Changing a nanobody against a Duganella DUF1493 family protein

The target is a DUF1493 family protein from an unclassified Duganella, possibly a single domain of it.

Target sequence: MKNYIWNELENFVRKEVGVFPAKILKRDTSLEDDLDVTGDDSDIFMEKFFGHFQVNVGDFDIDRYFSGEGGGLLGMLTKAILLKNAGKPNKIPLTLGMLEKAIVLKIWDTKQIESGI

Starting nanobody, numbered sequentially along the chain: QVQLVESGGGLVQAGGSLRLSCAASGNIGSLGNMGWYRQTPGSQRELVATIFVRGGKFAGNTNYVDSVKGRFTISGDNAKNTVYLQMSSLKPEDTAVYYCNLRQLTGPGLRPIDYWGQGTQVTVSS

The two are predicted to dock like this:
Amino acid sequence: MKNYIWNELENFVRKEVGVFPAKILKRDTSLEDDLDVTGDDSDIFMEKFFGHFQVNVGDFDIDRYFSGEGGGLLGMLTKAILLKNAGKPNKIPLTLGMLEKAIVLKIWDTKQIESGI
Amino acid sequence: QVQLVESGGGLVQAGGSLRLSCAASGNIGSLGNMGWYRQTPGSQRELVATIFVRGGKFAGNTNYVDSVKGRFTISGDNAKNTVYLQMSSLKPEDTAVYYCNLRQLTGPGLRPIDYWGQGTQVTVSS
Repeated sequence: MKNYIWNELENFVRKEVGVFPAKILKRDTSLEDDLDVTGDDSDIFMEKFFGHFQVNVGDFDIDRYFSGEGGGLLGMLTKAILLKNAGKPNKIPLTLGMLEKAIVLKIWDTKQIESGI
Repeated sequence: QVQLVESGGGLVQAGGSLRLSCAASGNIGSLGNMGWYRQTPGSQRELVATIFVRGGKFAGNTNYVDSVKGRFTISGDNAKNTVYLQMSSLKPEDTAVYYCNLRQLTGPGLRPIDYWGQGTQVTVSS
């Protein structure tokens, strides 16, 4: 059962991102840092993800996981201040394991998805 | 703009049933969810149940908070753009103001846009 969901997720990621065939995808693989999913590509990827796997969007906040391109200096500073004040790093990596959790849960629940990070 | 019109609340004895409805005036969007939150005084709104929205229609995928699983059922009527929450085996702890919510994830930058109903009181007496 769990390998079934992982295989569907891996196939989706390879298709949508265009992952080089030799690259090994793991649950700790990051969309932005490891797969270079940034800017408008991150918007498109997440929209297709929610639609394809029929995951309830829940409390998903794209700015929590992806660096904004052209978001301006003030926007970036504001986000850094909020994350620093919460004791969290500047950016939270969104990994394939987190996407797998969202599929299993059928909803993006930030607390449960980020559990164990 | 979308307006949400809620109905169906009221007073009921423990073990009883109620059916809430929420009609959307307009397009419910290409991607998102619609459903119900509830709130007691001094607390934040709590998710109760949602149904997935895709392509302007209710897609059938549903989610529930654990405390209502097996007792509450959410469903959608595409012809009326209306969701229903069938509440059964009601308990005093279900007493709250219930708010209909439509969340659309089709705004610029994939940012959610939330529409809220006016809220309807559900009171469960012991």

All structures and binding outcomes here are computer predictions, not measurements.

1. If the binder carried L31N/L105I, would its binding get stronger? Leu31 in CDR1 lies against target Glu47 and Phe50, and Leu105 in CDR3 against target Phe50 and Val57. Prediction: No, it would weaken. The mutant finds no reliable pose. Polar asparagine and beta-branched isoleucine may fit this hydrophobic patch poorly, though either could be responsible.

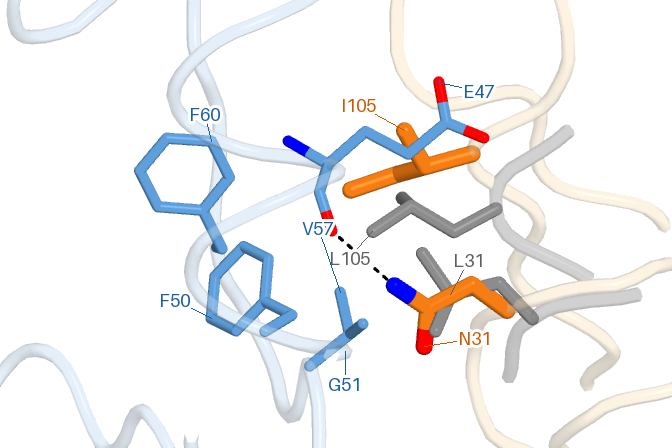
L31N/L105I near target Glu47, Phe50 and Val57, with old side chains gray, new ones orange and target residues blue. Each close-up shows one of several predicted models, with close polar atoms joined by dashes; a bond that most other predictions lack is treated as absent in the text.

2. Is L31P/R103H harmful or helpful to the complex? Leu31 covers target Glu47 and Phe50, while Arg103 in CDR3 hydrogen-bonds to the backbone of target Gly58. Prediction: Harmful. The binder's placement becomes uncertain. Proline may distort CDR1, and histidine may be too short to reach the target backbone.

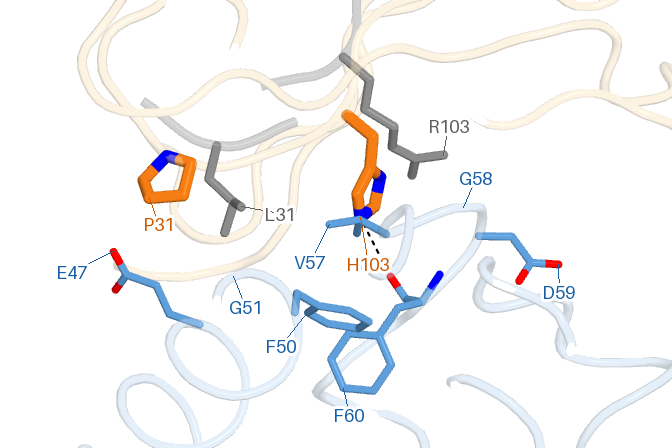
L31P/R103H near target Glu47, Phe50 and Gly58.

3. Might R103A/L105M be expected to bind more poorly? Arg103 bonds to the backbone of target Gly58, and Leu105 touches target Phe50 and Val57. Prediction: Yes, poorer binding is expected. No dependable pose emerges. Alanine cannot supply arginine's hydrogen bond, and flexible methionine may be a looser fit than leucine.

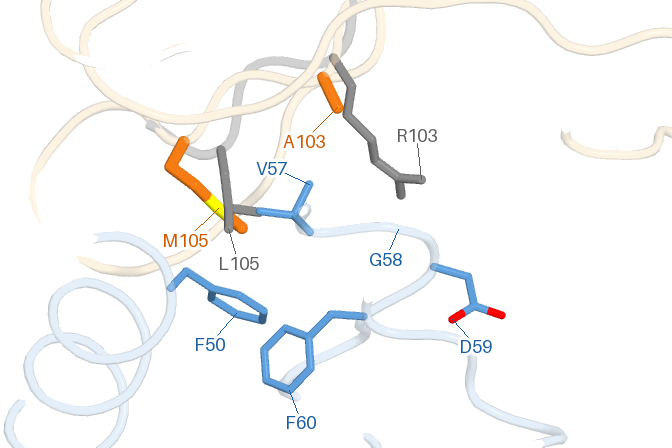
R103A/L105M near target Phe50, Val57 and Gly58.

4. Could N33K/R54N cost the binder some of its grip? Asn33 in CDR1 touches and hydrogen-bonds to target Asn56. Arg54 in CDR2 rests on target Gly51 and bonds to its backbone. Prediction: Yes, the grip loosens. The complex is not modelled with confidence. Lysine may be too long for position 33, or asparagine too short for position 54.

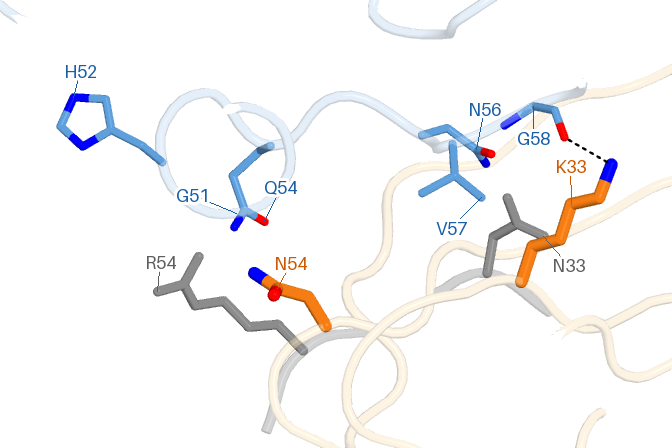
N33K/R54N near target Gly51 and Asn56.

5. Would binding get stronger with N33S/L110Y? Asn33 pairs with target Asn56, and Leu110 in CDR3 sits against target Met46, Glu47 and Ile62. Prediction: No, it would weaken. The mutant has no settled pose. Serine may fall short of its partner, and tyrosine may crowd the space leucine fills.

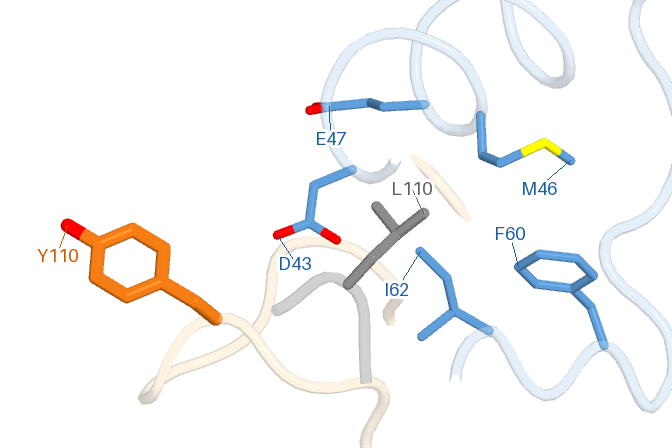
L110Y, overlaid on the earlier design's pose, near target Met46, Glu47 and Ile62.

6. Is R54Y/G107P harmful or helpful? Arg54 touches target Gly51 and bonds to its backbone, while Gly107 in CDR3 has no steady contact. Prediction: Helpful, by a large margin, and this becomes the working design. Tyr54 gives up the hydrogen bond but stays on Gly51, and Pro107 remains free of the target. Binder Phe52 now reaches target Phe50, and framework Asn61 bonds to the backbone of target Lys106. A flat ring may suit the helix surface that glycine leaves open, and proline may stiffen CDR3, but their effects cannot be separated.

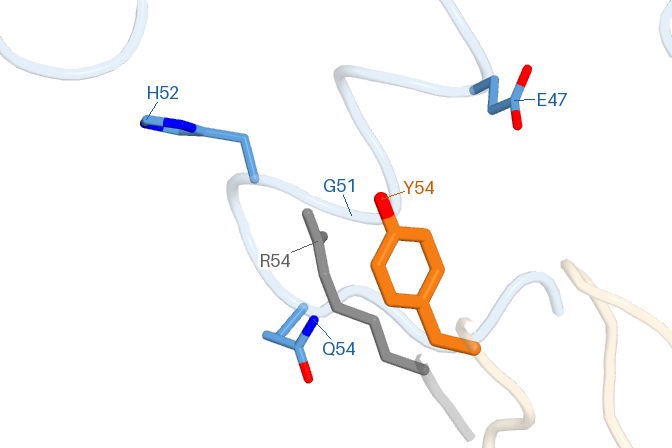
R54Y near target Glu47, Gly51, His52 and Gln54.

7. Might N33F/R111S bind more poorly? Asn33 now touches target Val57 and hydrogen-bonds to target Asn56 and the Gly58 backbone. Arg111 in CDR3 forms a salt bridge with target Asp63. Prediction: Yes, far poorer binding is expected. No trustworthy pose remains. Phenylalanine lacks a polar side chain and serine lacks a charge, so both anchors are probably lost.

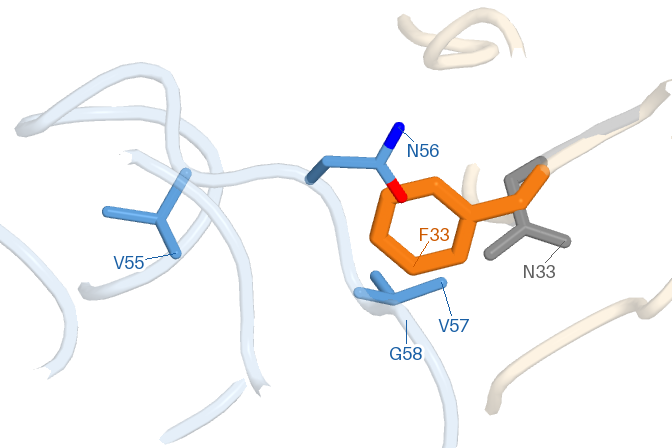
N33F, overlaid on the earlier design's pose, near target Asn56, Val57 and Gly58.

8. Could N33Y/L110N loosen the grip? Asn33 holds the target loop from Asn56 to Gly58, and Leu110 now lies against target Asp43 and Ile62. Prediction: Yes, it loosens greatly. The binder cannot be placed reliably. Tyrosine is probably too bulky for position 33, and asparagine offers little hydrophobic surface to target Ile62.

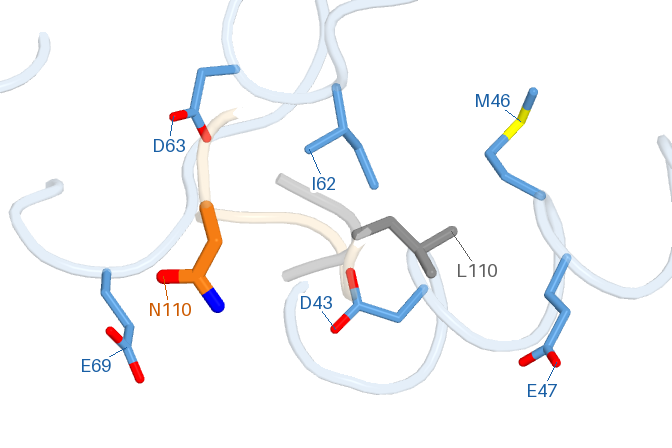
L110N, overlaid on the earlier design's pose, near target Asp43 and Ile62.

9. If the binder carried F52Q/P112K, would it bind more strongly? Phe52 in CDR2 spans target Phe50, Gln54, Val55 and Asn56, while Pro112 in CDR3 has no lasting contact. Prediction: No, binding would weaken. Gln52 touches target Asn56 and bonds to the backbones of Val55 and Val57, and Lys112 finds no partner. The new bonds may not repay the loss of broad aromatic packing, though removing the proline could also matter.

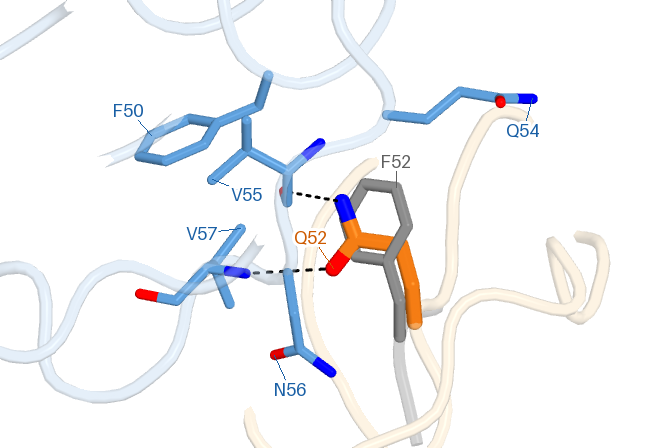
F52Q near target Phe50 and the stretch from Gln54 to Val57.

10. Does L31I/Y54R harm or help the complex? Leu31 touches target Glu47, Phe50 and Val57, and Tyr54 lies on target Gly51. Prediction: It harms it greatly. The pose becomes uncertain even though Pro107 is retained. Returning to arginine may undo the earlier gain, but isoleucine's different branching could also spoil the fit.

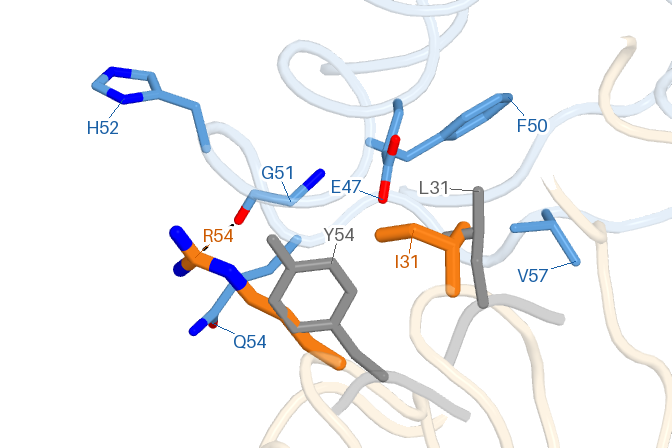
L31I/Y54R near target Glu47, Phe50, Gly51 and Val57.

11. Might V53I/I113T be expected to bind more poorly? Neither Val53 in CDR2 nor Ile113 in CDR3 steadily touches the target. Prediction: No, it should bind better, and both changes enter the working design. The new residues also make no steady contact. However, binder Phe52 gains target Val57, and Arg103 now touches target Asp59 and bonds to the Phe60 backbone. The effect is presumably indirect, perhaps through the way the loops sit.

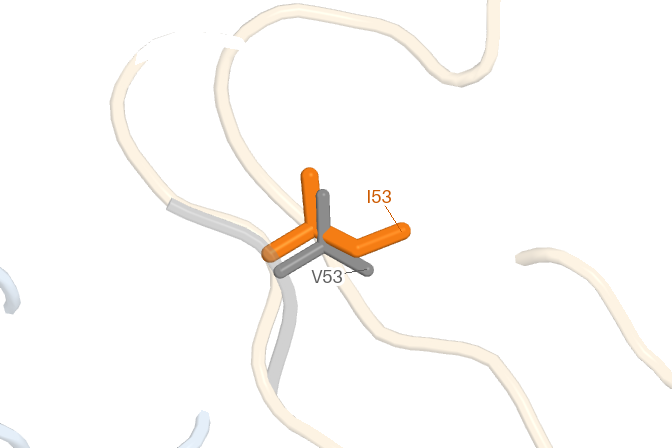
V53I, with no target residue close enough to be drawn.

12. Could G109F/P112A cost the binder some grip? In CDR3, the backbone of Gly109 hydrogen-bonds to target Asp43, and Pro112 only grazes target Phe60 and Asp61. Prediction: No, the grip tightens, and both changes are carried forward. Phe109 keeps the backbone bond and rests against target Gly39, Gly68 and Glu69. Ala112 has no steady contact, and the backbone of binder Leu110 now bonds to Asp43 too. The ring plausibly covers unused surface, while alanine may let the loop adjust.

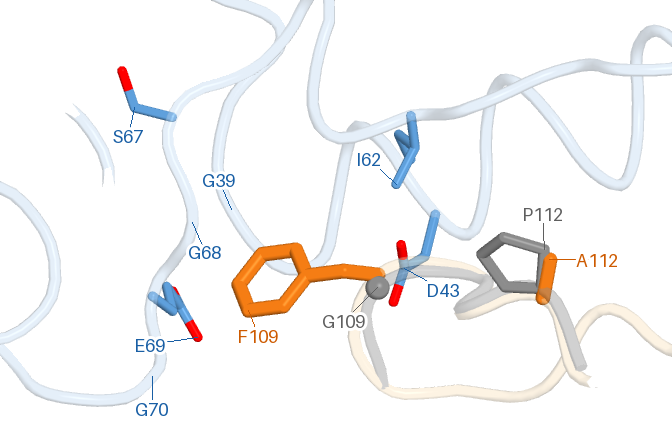
G109F/P112A near target Gly39, Asp43, Gly68 and Glu69.

13. Would F52R/L110F strengthen binding? Phe52 covers target Phe50 and Gln54 through Val57. Leu110 touches target Asp43 and Ile62 and bonds to Asp43 through its backbone. Prediction: No, it would weaken it. Arg52 bonds to the target Phe50 backbone and still touches Gln54 and Asn56, but leaves Val55 and Val57. Phe110 keeps Asp43 but trades Ile62 for Glu47. Binder Asn33 and Thr50 gain contact with target Asn56, yet the lost hydrophobic packing seems to matter more.

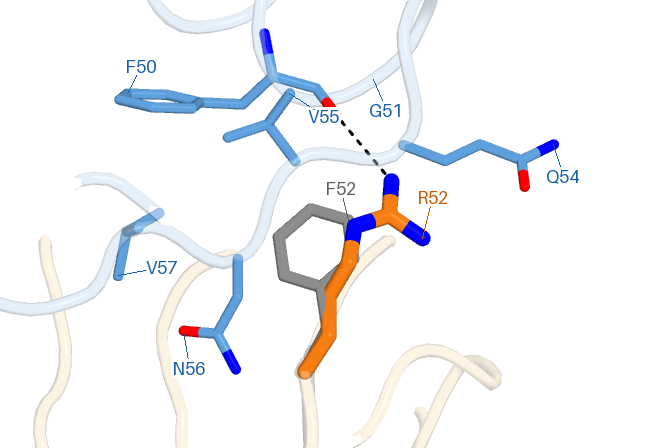
F52R near target Phe50, Gln54, Val55, Asn56 and Val57.

14. Is Y54T/R103W harmful or helpful? Tyr54 rests on target Gly51, and Arg103 touches target Asp59 while bonding to the Gly58 and Phe60 backbones. Prediction: Very harmful. Thr54 only brushes target Gly51 and Gln54. Trp103 keeps Gly58 and Asp59 but drops the Phe60 bond, and binder Phe52 loses target Val57. Threonine is probably too small, and tryptophan lacks arginine's spread of hydrogen-bond donors.

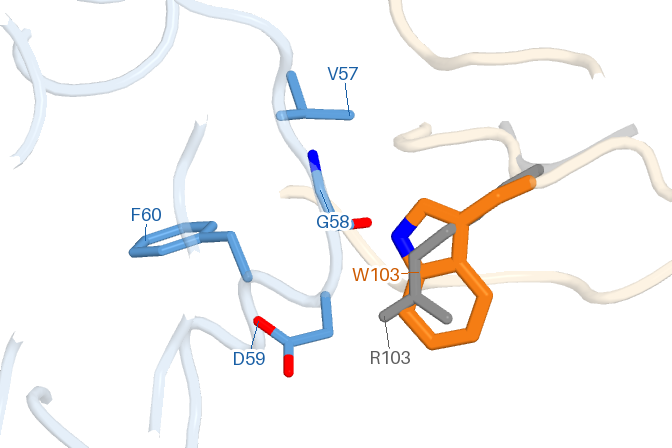
R103W near target Gly58, Asp59 and Phe60.

15. Might Y54T/L105R bind more poorly? Tyr54 lies on target Gly51, and Leu105 on target Val57. Prediction: Yes, much poorer binding is expected. Thr54 again makes only glancing contact. Arg105 keeps Val57 and bonds to the target Gly58 and Phe60 backbones, while binder Arg103 loses Asp59 and Phe60 and Asn33 loses Val57. The arginines appear to compete for one site. Y54T recurs from the previous mutant, which casts suspicion on it without isolating it.

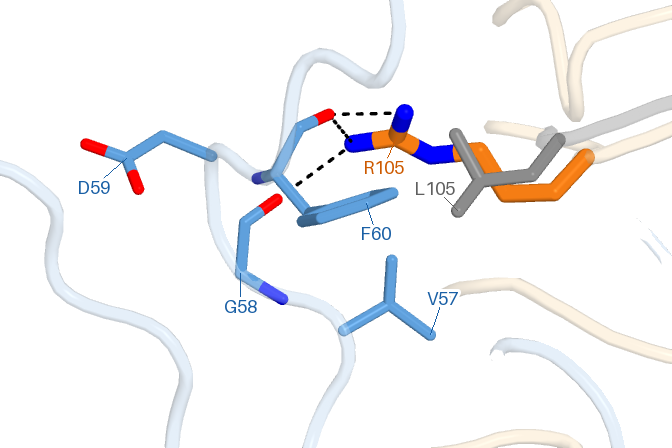
L105R near target Val57, Gly58, Asp59 and Phe60.

16. Could L31F/T50V cost the binder some of its grip? Leu31 touches target Glu47, Phe50 and Val57, and binder Thr50 in CDR2 skims target Asn56 and Ile107. Prediction: Yes, the grip loosens sharply. Both new residues keep the same neighbours, but binder Asn33 loses its bond to the target Gly58 backbone. The larger ring may shift CDR1, though the contacts do not fully explain so large a drop.

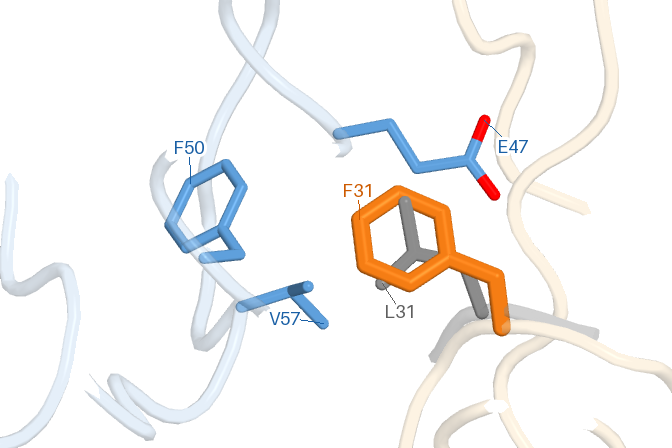
L31F near target Glu47, Phe50 and Val57.

The best design overall is mutant 12, which carries V53I/R54Y/G107P/G109F/P112A/I113T. Its interface is modelled confidently, and it is predicted to bind far better than the starting nanobody.

Final sequence: QVQLVESGGGLVQAGGSLRLSCAASGNIGSLGNMGWYRQTPGSQRELVATIFIYGGKFAGNTNYVDSVKGRFTISGDNAKNTVYLQMSSLKPEDTAVYYCNLRQLTPPFLRATDYWGQGTQVTVSS

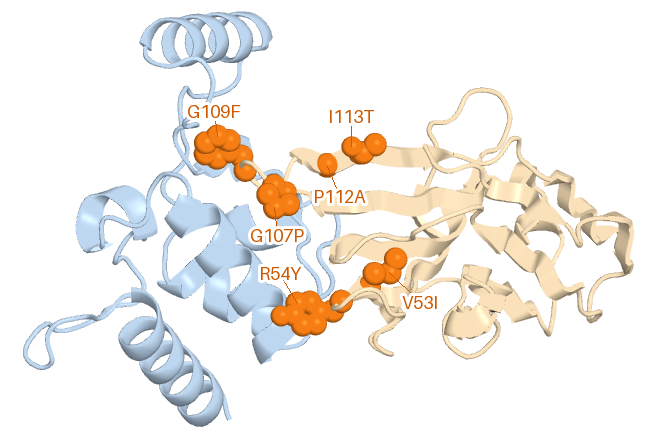
The final complex, with the target pale blue, the binder pale orange and side chains that differ from the start as orange spheres.

What does this target want from a binder? Changes came in pairs, so preferences at single positions are inferences. The predictions favor hydrophobic cover over target Phe50 and Val57, supplied by binder Leu31, Phe52 and Leu105, and over target Ile62, supplied by Leu110. They also favor aromatic rings against target glycines, with Tyr54 on Gly51 and Phe109 by Gly39 and Gly68.

The favored polar contacts call for a compact amide at binder position 33, bonding to target Asn56 and Gly58, and for arginines at 103 and 111, meeting the target Gly58 and Phe60 backbones and Asp63 respectively. The binder backbone at 109 and 110 holds target Asp43, while framework Asn61 and Asn63 reach target Gln54, Lys106 and Ile107. Binder Ile53, Pro107, Ala112 and Thr113 make no steady contact but may help shape the loops.

The predictions argue against replacing Leu31 or Asn33, shrinking Tyr54, putting a ring or a polar side chain at 110, or adding an arginine at 105 beside Arg103. They also discourage trading the ring of Phe52 for hydrogen bonds.